Stepwise substitutions in a nanobody against Arp2/3 complex subunit 3

The target is subunit 3 of the actin-related protein 2/3 (Arp2/3) complex from Rhabditida nematodes. The binder is a 125-residue nanobody, numbered sequentially along its chain.

Target sequence: MPAYHSKFDTEIRVLPLGNTNMGKLPIRTNFKGPAPQTTQEDIIDEALNYFKPNIFFREFEIKGPADRTLIYLIFYITECLRKLQKSPNKIAGQKDLNALALSHLLPIPGENGFPLNSMYKAPQSKPDEDEMRAYLQQIRQELGVRLCELAFPDPQDRPSKWWLCFSRRRFMDKGLVGQGVNL

Starting nanobody: QVQLVETGGGLVQAGGSLRLSCAASGRTDDLFLMAWFRQAPGTEREFVALIFRDGTTYYADSVKGRFVISRDNDKNMAYLQMNSLKSEDTAIYYCGALDEDDLPYIESLYDASYWGQGTQVTVSS

This is the structural model for those sequences.
């Protein structure tokens, strides 16, 4: 089974996020933040499309800076699915994921608890750290909106079990939040 | 128990098309995904395409753009439309399915719960 890596590392010039080795990819969004705008398929589309085949890998080779952003988003999808387990409908799920996206408890590269600190360069200045936090928040907010569209085919019902069945899987045996910790 | 039966294999000339079908019977309500794999003589079984219950699909690079997987959940059928066939597509094609109950225990999507007996596809030059 082939692993799905970001095509953006081979198709575009990927700008660095906060002078790190993580990619600052353009996205389609109405959320405020530092991401460049696009109208085309973006890294969030990749994360949602590649989540299901990639979630099973215990080891995953990092192919470039866009791949680092893809990997972050896959970790974030697992946290979203854990949160959605308790959501009775789409409106509740959207509120729960918006709160999760704004959480200050989610680590960034360089912080204790970030799962891949050995493979991700930490920001080296306060401005770089602020850019990274703003960008990661922006992509989390946008991903949460799109995930709710997929996970609630009937907005009056609980989320689809065809997404929730992954809520206890851990990409690379790691996560943005420690095992058993609820946010 | 789920039983999988493939049909639609045969001999076809290069550039031609073939459509494979996989019928699932038994307790099919919990089939999380259905997939096609293939095996040529002297090789390992390789992934071709898969489709989740929600309709999401994934393809091996070697078949992308030429093969289309589809699924009818009401009829418990999976299909593989194979276009622009090449001699390297010659293989036994196996249908696989993954039960939702097995999902916590698998280490890859290669770990199907059920396998069919296979159908031969032969592409002549």
């Amino acid at each position: 089974m082939p692993a799905y890596h970001s095509k953006f590392d081979t198709e575009i010039r990927v700008l660095p996020l906060g002078n790190t080795n993580m990619g600052k990819l353009p996205i389609r969004t109405n959320f405020k933040g530092p991401a460049p705008q696009t109208t085309q398929e973006d890294i969030i589309d990749e994360a949602l499309n590649y989540f299901k085949p990639n979630i099973f890998f215990r080891e995953f080779e990092i192919k470039g800076p866009a791949d680092r952003t893809l990997i972050y988003l896959i970790f974030y999808i697992t946290e979203c699915l854990r949160k959605l387990q308790k959501s009775p409908n789409k409106i509740a799920g959207q509120k729960d994921l918006n709160a999760l996206a704004l959480s200050h408890l989610l680590p960034i590269p360089g912080e204790n608890g970030f799962p891949l600190n050995s493979m991700y360069k930490a920001p080296q200045s306060k401005p770089d750290e602020d850019e990274m936090r703003a960008y990661l928040q922006q992509i989390r907010q946008e991903l949460g909106v799109r995930l709710c569209e997929l996970a609630f085919p009937d907005p009056q019902d609980r989320p689809s079990k065809w997404w929730l069945c992954f809520s206890r899987r851990r990409f690379m045996d790691k996560g943005l939040v420690g095992q058993g910790v609820n946010l | 128990q789920v039983q999988l039966v493939e049909t639609g294999g045969g001999l076809v000339q290069a550039g031609g098309s073939l459509r494979l079908s996989c019928a699932a019977s038994g307790r099919t309500d919990d089939l999380f995904l259905m997939a096609w794999f293939r095996q040529a003589p002297g090789t390992e079984r390789e992934f071709v395409a898969l489709i989740f219950r929600d309709g999401t699909t994934y393809y091996a690079d070697s078949v992308k753009g030429r093969f289309v997987i589809s699924r009818d959940n009401d009829k418990n059928m999976a299909y593989l439309q194979m276009n622009s066939l090449k001699s390297e597509d010659t293989a036994i094609y196996y249908c696989g399915a993954l039960d939702e109950d097995d999902l916590p225990y698998i280490e890859s999507l290669y770990d199907a719960s059920y396998w069919g007996q296979g159908t031969q596809v032969t592409v002549s030059s």

The target site centers on a hydrophobic patch of Pro53, Phe56, Trp162, Cys165 and Phe166. Around it lie the N-terminal Met1 and Tyr4 and the basic Lys52, Arg58, Lys161 and Arg169. All structures and binding effects described here come from computation, not experiment. Each step alters the best design so far and is compared with it.

Step 1. F32Y with Y58W is predicted to be harmful. Beforehand, Phe32 in CDR1 rests on target Trp162, Cys165 and Phe166, while Tyr58 in CDR2 meets target Tyr4, Asn49 and Pro53. The variant has no reliable pose, perhaps because one or both larger side chains do not fit.

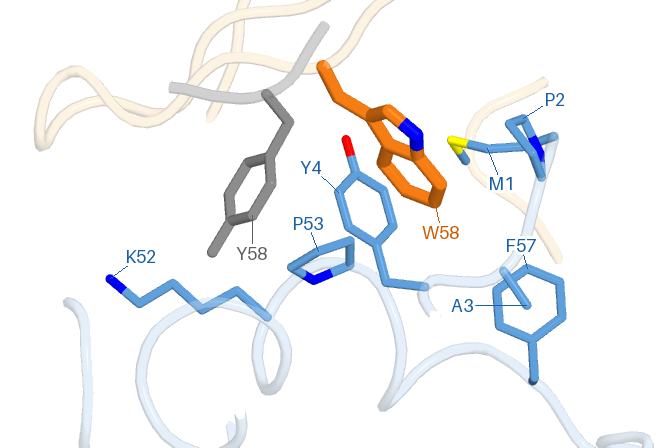
Y58W near target Tyr4, Lys52 and Pro53, with the old side chain gray, the new one orange and target residues blue. Here and below, any dashes link polar atoms that lie close in one sampled model; only those that persist from model to model count as bonds in the text.

Step 2. Combining F32S and D54A is expected to reduce affinity. Serine offers little to the hydrophobic patch, and alanine cannot replace the salt bridge from Asp54 in CDR2 to target Lys52. Either loss could explain why no dependable pose emerges.

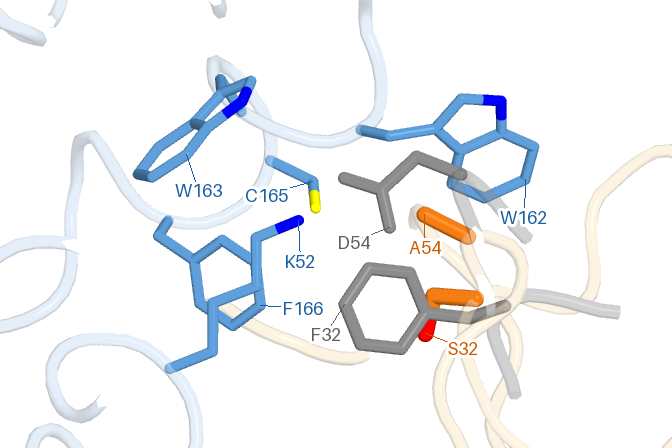
F32S and D54A with target Lys52, Trp162, Cys165 and Phe166.

Step 3. L31G with L103S is predicted to be harmless, but brings no gain and is not kept. Leu31 only grazes the target, whereas Leu103 in CDR3 covers target Phe56, Cys165 and Phe166, contacts that serine gives up. The pose shifts, and binder Phe32 and Phe52 reach target Phe56 and Phe166, respectively, which may compensate.

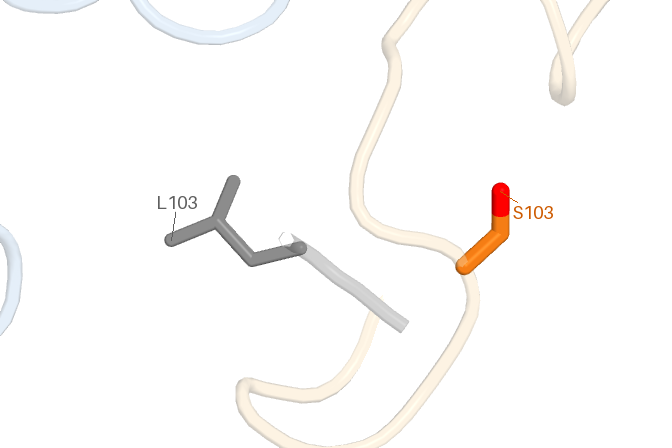
L103S, with the old binder laid onto the new pose and no target residue close enough to draw.

Step 4. The pair F52Y and I106W is predicted to be harmful. In the parent, Phe52 in CDR2 lies against target Lys52, and Ile106 in CDR3 touches target Phe56 while its backbone hydrogen-bonds to target Arg169. The added hydroxyl or the bulky indole may disturb this fit, but the variant cannot be placed with confidence.

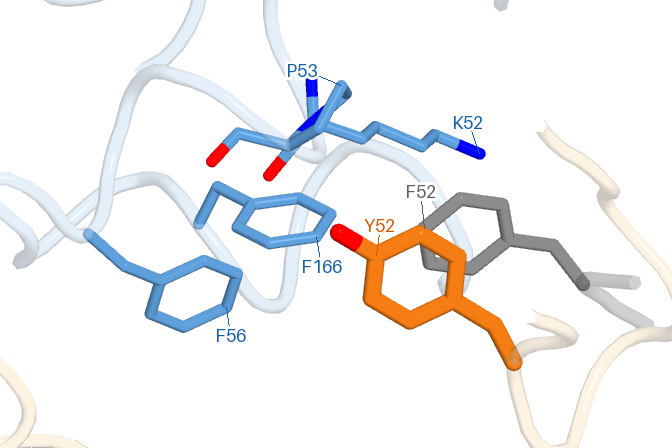
F52Y among target Lys52, Pro53, Phe56 and Phe166.

Step 5. D30N together with E100I is expected to enhance affinity, and both are carried forward. Asp30 in CDR1 and Glu100 in CDR3 each form a salt bridge with target Lys161. After substitution, Asn30 holds a hydrogen bond to that lysine, and Ile100 packs against it and target Trp162 and Cys165. The added nonpolar contact plausibly outweighs the lost charge pairs.

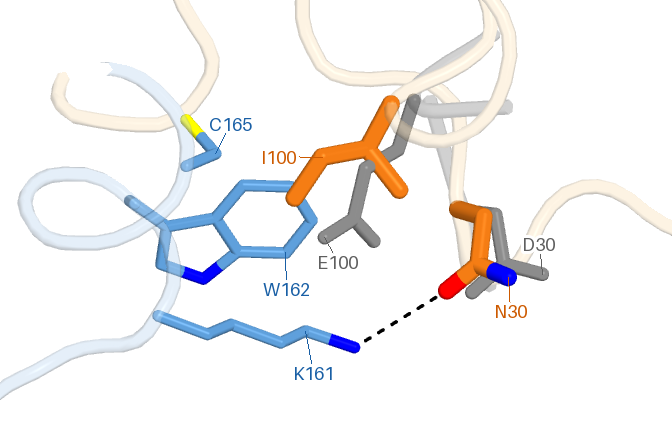
E100I and D30N beside target Lys161, Trp162 and Cys165.

Step 6. N30D, I106P, E107R and Y110F are jointly predicted to be harmful. Asp30 regains its salt bridge, but CDR3 loosens. Pro106, which lacks a backbone NH, loses the hydrogen bond to target Arg169 and the packing on target Phe56. Arg107 forfeits the salt bridge to target Arg58, and Phe110 lacks the hydroxyl that probably bonded to the backbone of target Met1.

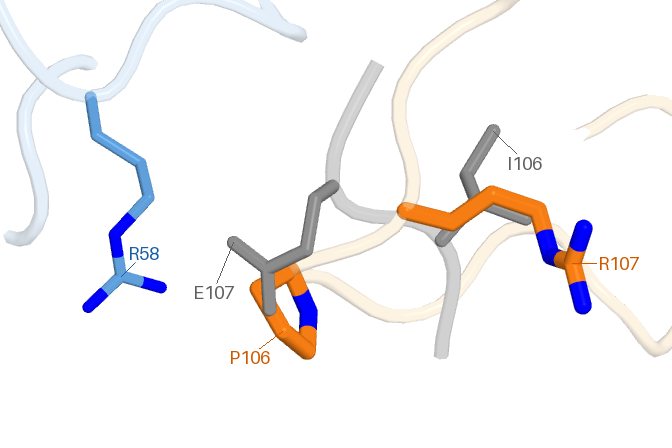
I106P and E107R near target Arg58, with the old binder laid onto the new pose.

Step 7. F32L with Y58N is expected to enhance affinity greatly, and both are retained. Leu32 trades target Phe56 for Cys165 while staying on Trp162 and Phe166. Asn58 gives up a hydrogen bond to the backbone of target Asn49 and makes one to target Tyr4. Binder Leu33 and Phe52 now reach target Phe56, suggesting that the smaller side chains let the surfaces settle closer.

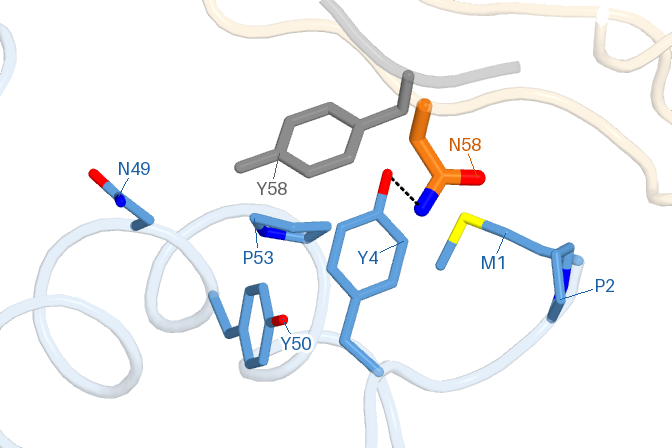
Y58N with target Met1, Tyr4, Asn49 and Pro53.

Step 8. Introducing L31G and F52L is predicted to be harmful. Position 31 brushes target Trp162 either way. Phe52 spans target Lys52, Pro53, Phe56 and Phe166, but leucine reaches only Lys52 and Phe166. The smaller footprint is a likely cause, although glycine may also loosen CDR1.

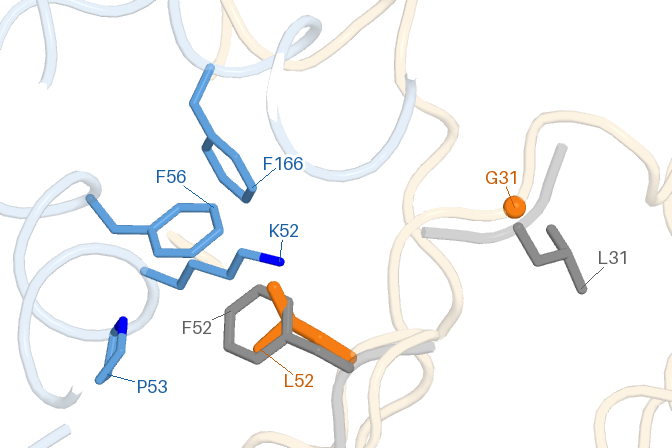
F52L and L31G, shown with target Lys52, Pro53, Phe56 and Phe166.

Step 9. I100L plus L103R is expected to reduce affinity. Leu100 keeps the partners of isoleucine, whereas Arg103 loses all stable contact, including those with target Phe56, Phe166 and Arg169. Since the variant with serine here was tolerated, the problem may be a long, positive side chain near target Arg169 more than the loss of leucine.

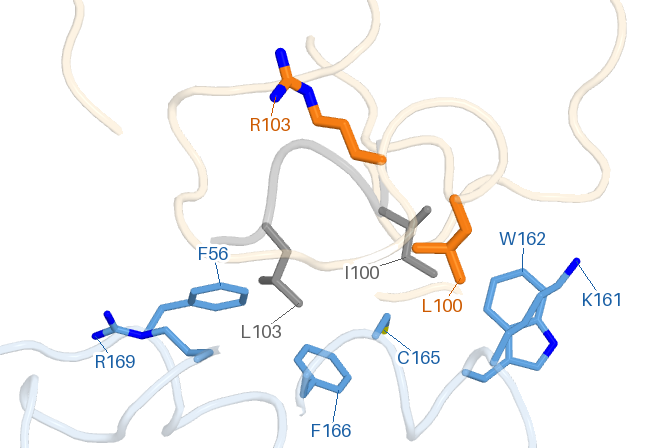
I100L and L103R with target Phe56, Lys161, Trp162, Phe166 and Arg169.

Step 10. L32F with I106L is predicted to be very harmful. Leu106 preserves the contacts of isoleucine, but Phe32 misses target Cys165, and binder Leu33 and Leu98 both leave target Phe56. Read alongside step 7, this suggests that the ring at position 32 hinders close packing, though neither step isolates it.

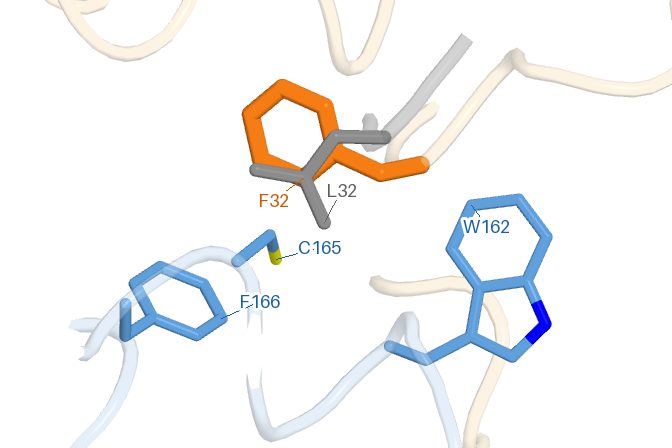
L32F against target Trp162, Cys165 and Phe166.

Step 11. Together, L33A, R53K, Y59I and P104D are expected to reduce affinity. Lys53 stays on target Trp162, Ile59 gains a backbone hydrogen bond to target Tyr4, and Asp104 turns a packing contact with target Arg168 into a salt bridge. However, Ala33 and binder Leu98 no longer reach target Phe56. The polar gains apparently cannot offset that loss or the removal of a loop-stiffening proline.

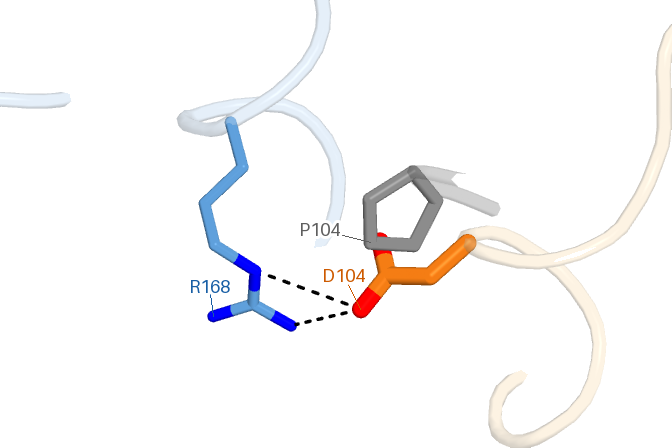
P104D beside target Arg168.

Step 12. D54E with L98F is predicted to be harmful. The longer Glu54 keeps the salt bridge to target Lys52 and adds packing against it. In CDR3, Phe98 loses the contact that leucine makes with target Phe56, and binder Asn58 leaves target Pro53, so a poorer fit on the patch may be responsible.

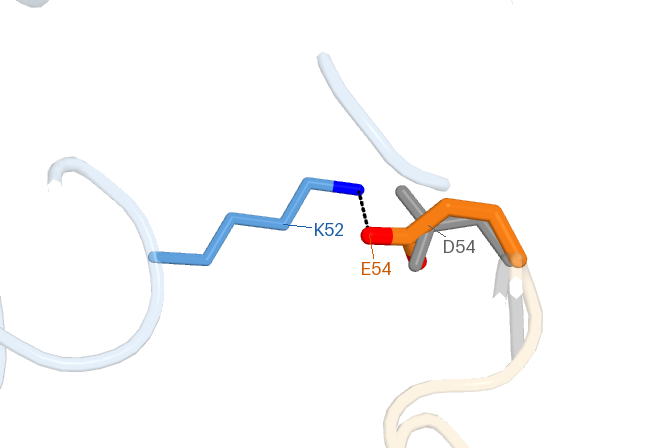
D54E beside target Lys52.

Step 13. The set T56I, T57N, L109I and A112L is predicted to be helpful, and all four are carried forward. Thr56 in CDR2 only skims target Asn49, whereas Ile56 packs against it and target Trp163. In CDR3, Ile109 leaves target Met1 to cover Pro53, Phe56 and Phe166, as binder Leu33 and Phe52 withdraw from target Phe56. Binder Asp54 gains a hydrogen bond to target Trp163. Asn57 and Leu112 make no lasting contact, so the isoleucines are the likelier contributors.

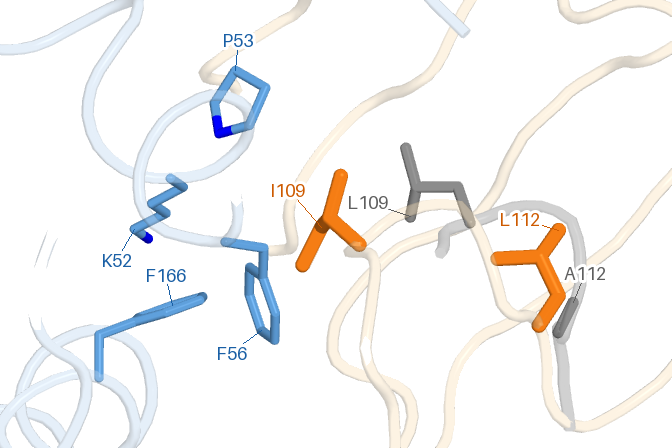
L109I and A112L, shown with target Pro53, Phe56 and Phe166 and the old binder laid onto the new pose.

Step 14. D29Q, N30W, L32W and E107I are expected to reduce affinity sharply, and no credible pose remains. Asp29 is peripheral, but the others replace residues that hydrogen-bond to target Lys161, fit against target Trp162 and pair with target Arg58. Two tryptophans may overcrowd the CDR1 interface.

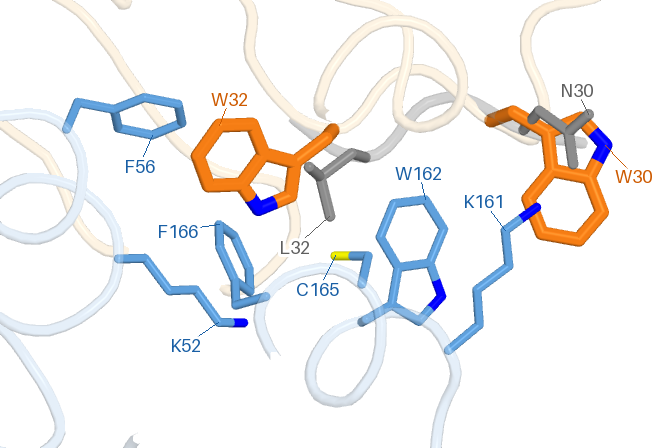
L32W and N30W near target Lys161, Trp162, Cys165 and Phe166.

Step 15. Pairing D29S with D54N is predicted to be strongly harmful. Position 29 remains marginal, but Asn54 loses both the salt bridge to target Lys52 and the hydrogen bond to target Trp163. The pose shifts, and binder Ile56 also leaves that tryptophan. Because asparagine is similar in size to aspartate, the missing charge is the probable cause.

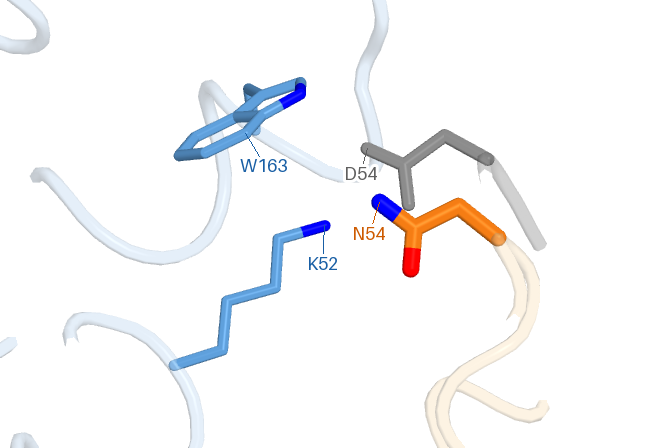
D54N with target Lys52 and Trp163.

Step 16. L32F with D54S is expected to reduce affinity greatly. It returns a ring to the spot that leucine fills beside target Cys165 and removes the carboxylate shared by target Lys52 and Trp163. With no trustworthy pose, the two effects cannot be separated.

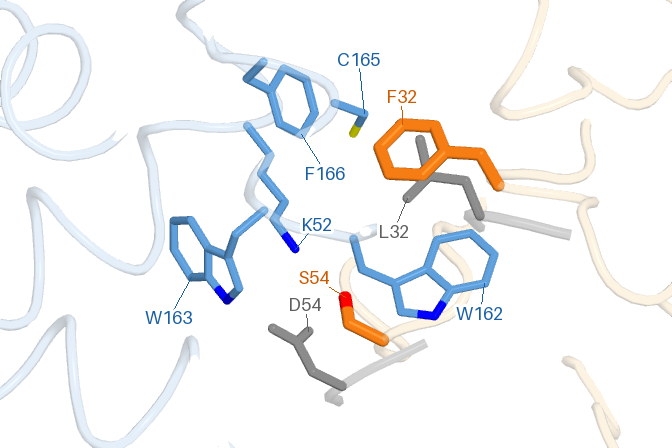
L32F and D54S with target Lys52, Trp162, Trp163 and Phe166.

The best design overall comes from step 13 and carries D30N, F32L, T56I, T57N, Y58N, E100I, L109I and A112L. Its interface is modelled with confidence, and it is predicted to bind far better than the starting nanobody.

Final sequence: QVQLVETGGGLVQAGGSLRLSCAASGRTDNLLLMAWFRQAPGTEREFVALIFRDGINNYADSVKGRFVISRDNDKNMAYLQMNSLKSEDTAIYYCGALDIDDLPYIESIYDLSYWGQGTQVTVSS

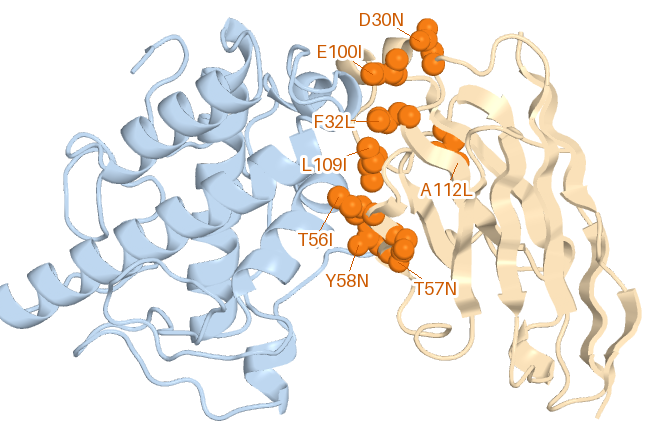
The final complex, with the target pale blue, the binder pale orange and side chains that differ from the start as orange spheres.

Against this target, the predictions favor medium-sized aliphatic side chains over the hydrophobic patch: binder Leu32 and Ile100 at target Trp162 and Cys165, and binder Leu103, Ile106 and Ile109 around target Phe56. In CDR2, they favor Phe52 against target Pro53, Ile56 against target Trp163 and the compact Asn58 near target Tyr4. Binder Asp54 and Glu107 supply negative charges for target Lys52 and Arg58, whereas neutral partners suffice for target Lys161.

The predictions disfavor aromatic rings at binder position 32, an uncharged residue at 54, arginine at 103, proline at 106 and changes that leave target Phe56 less covered without compensation. Because every step combines substitutions, these single-position preferences remain inferences.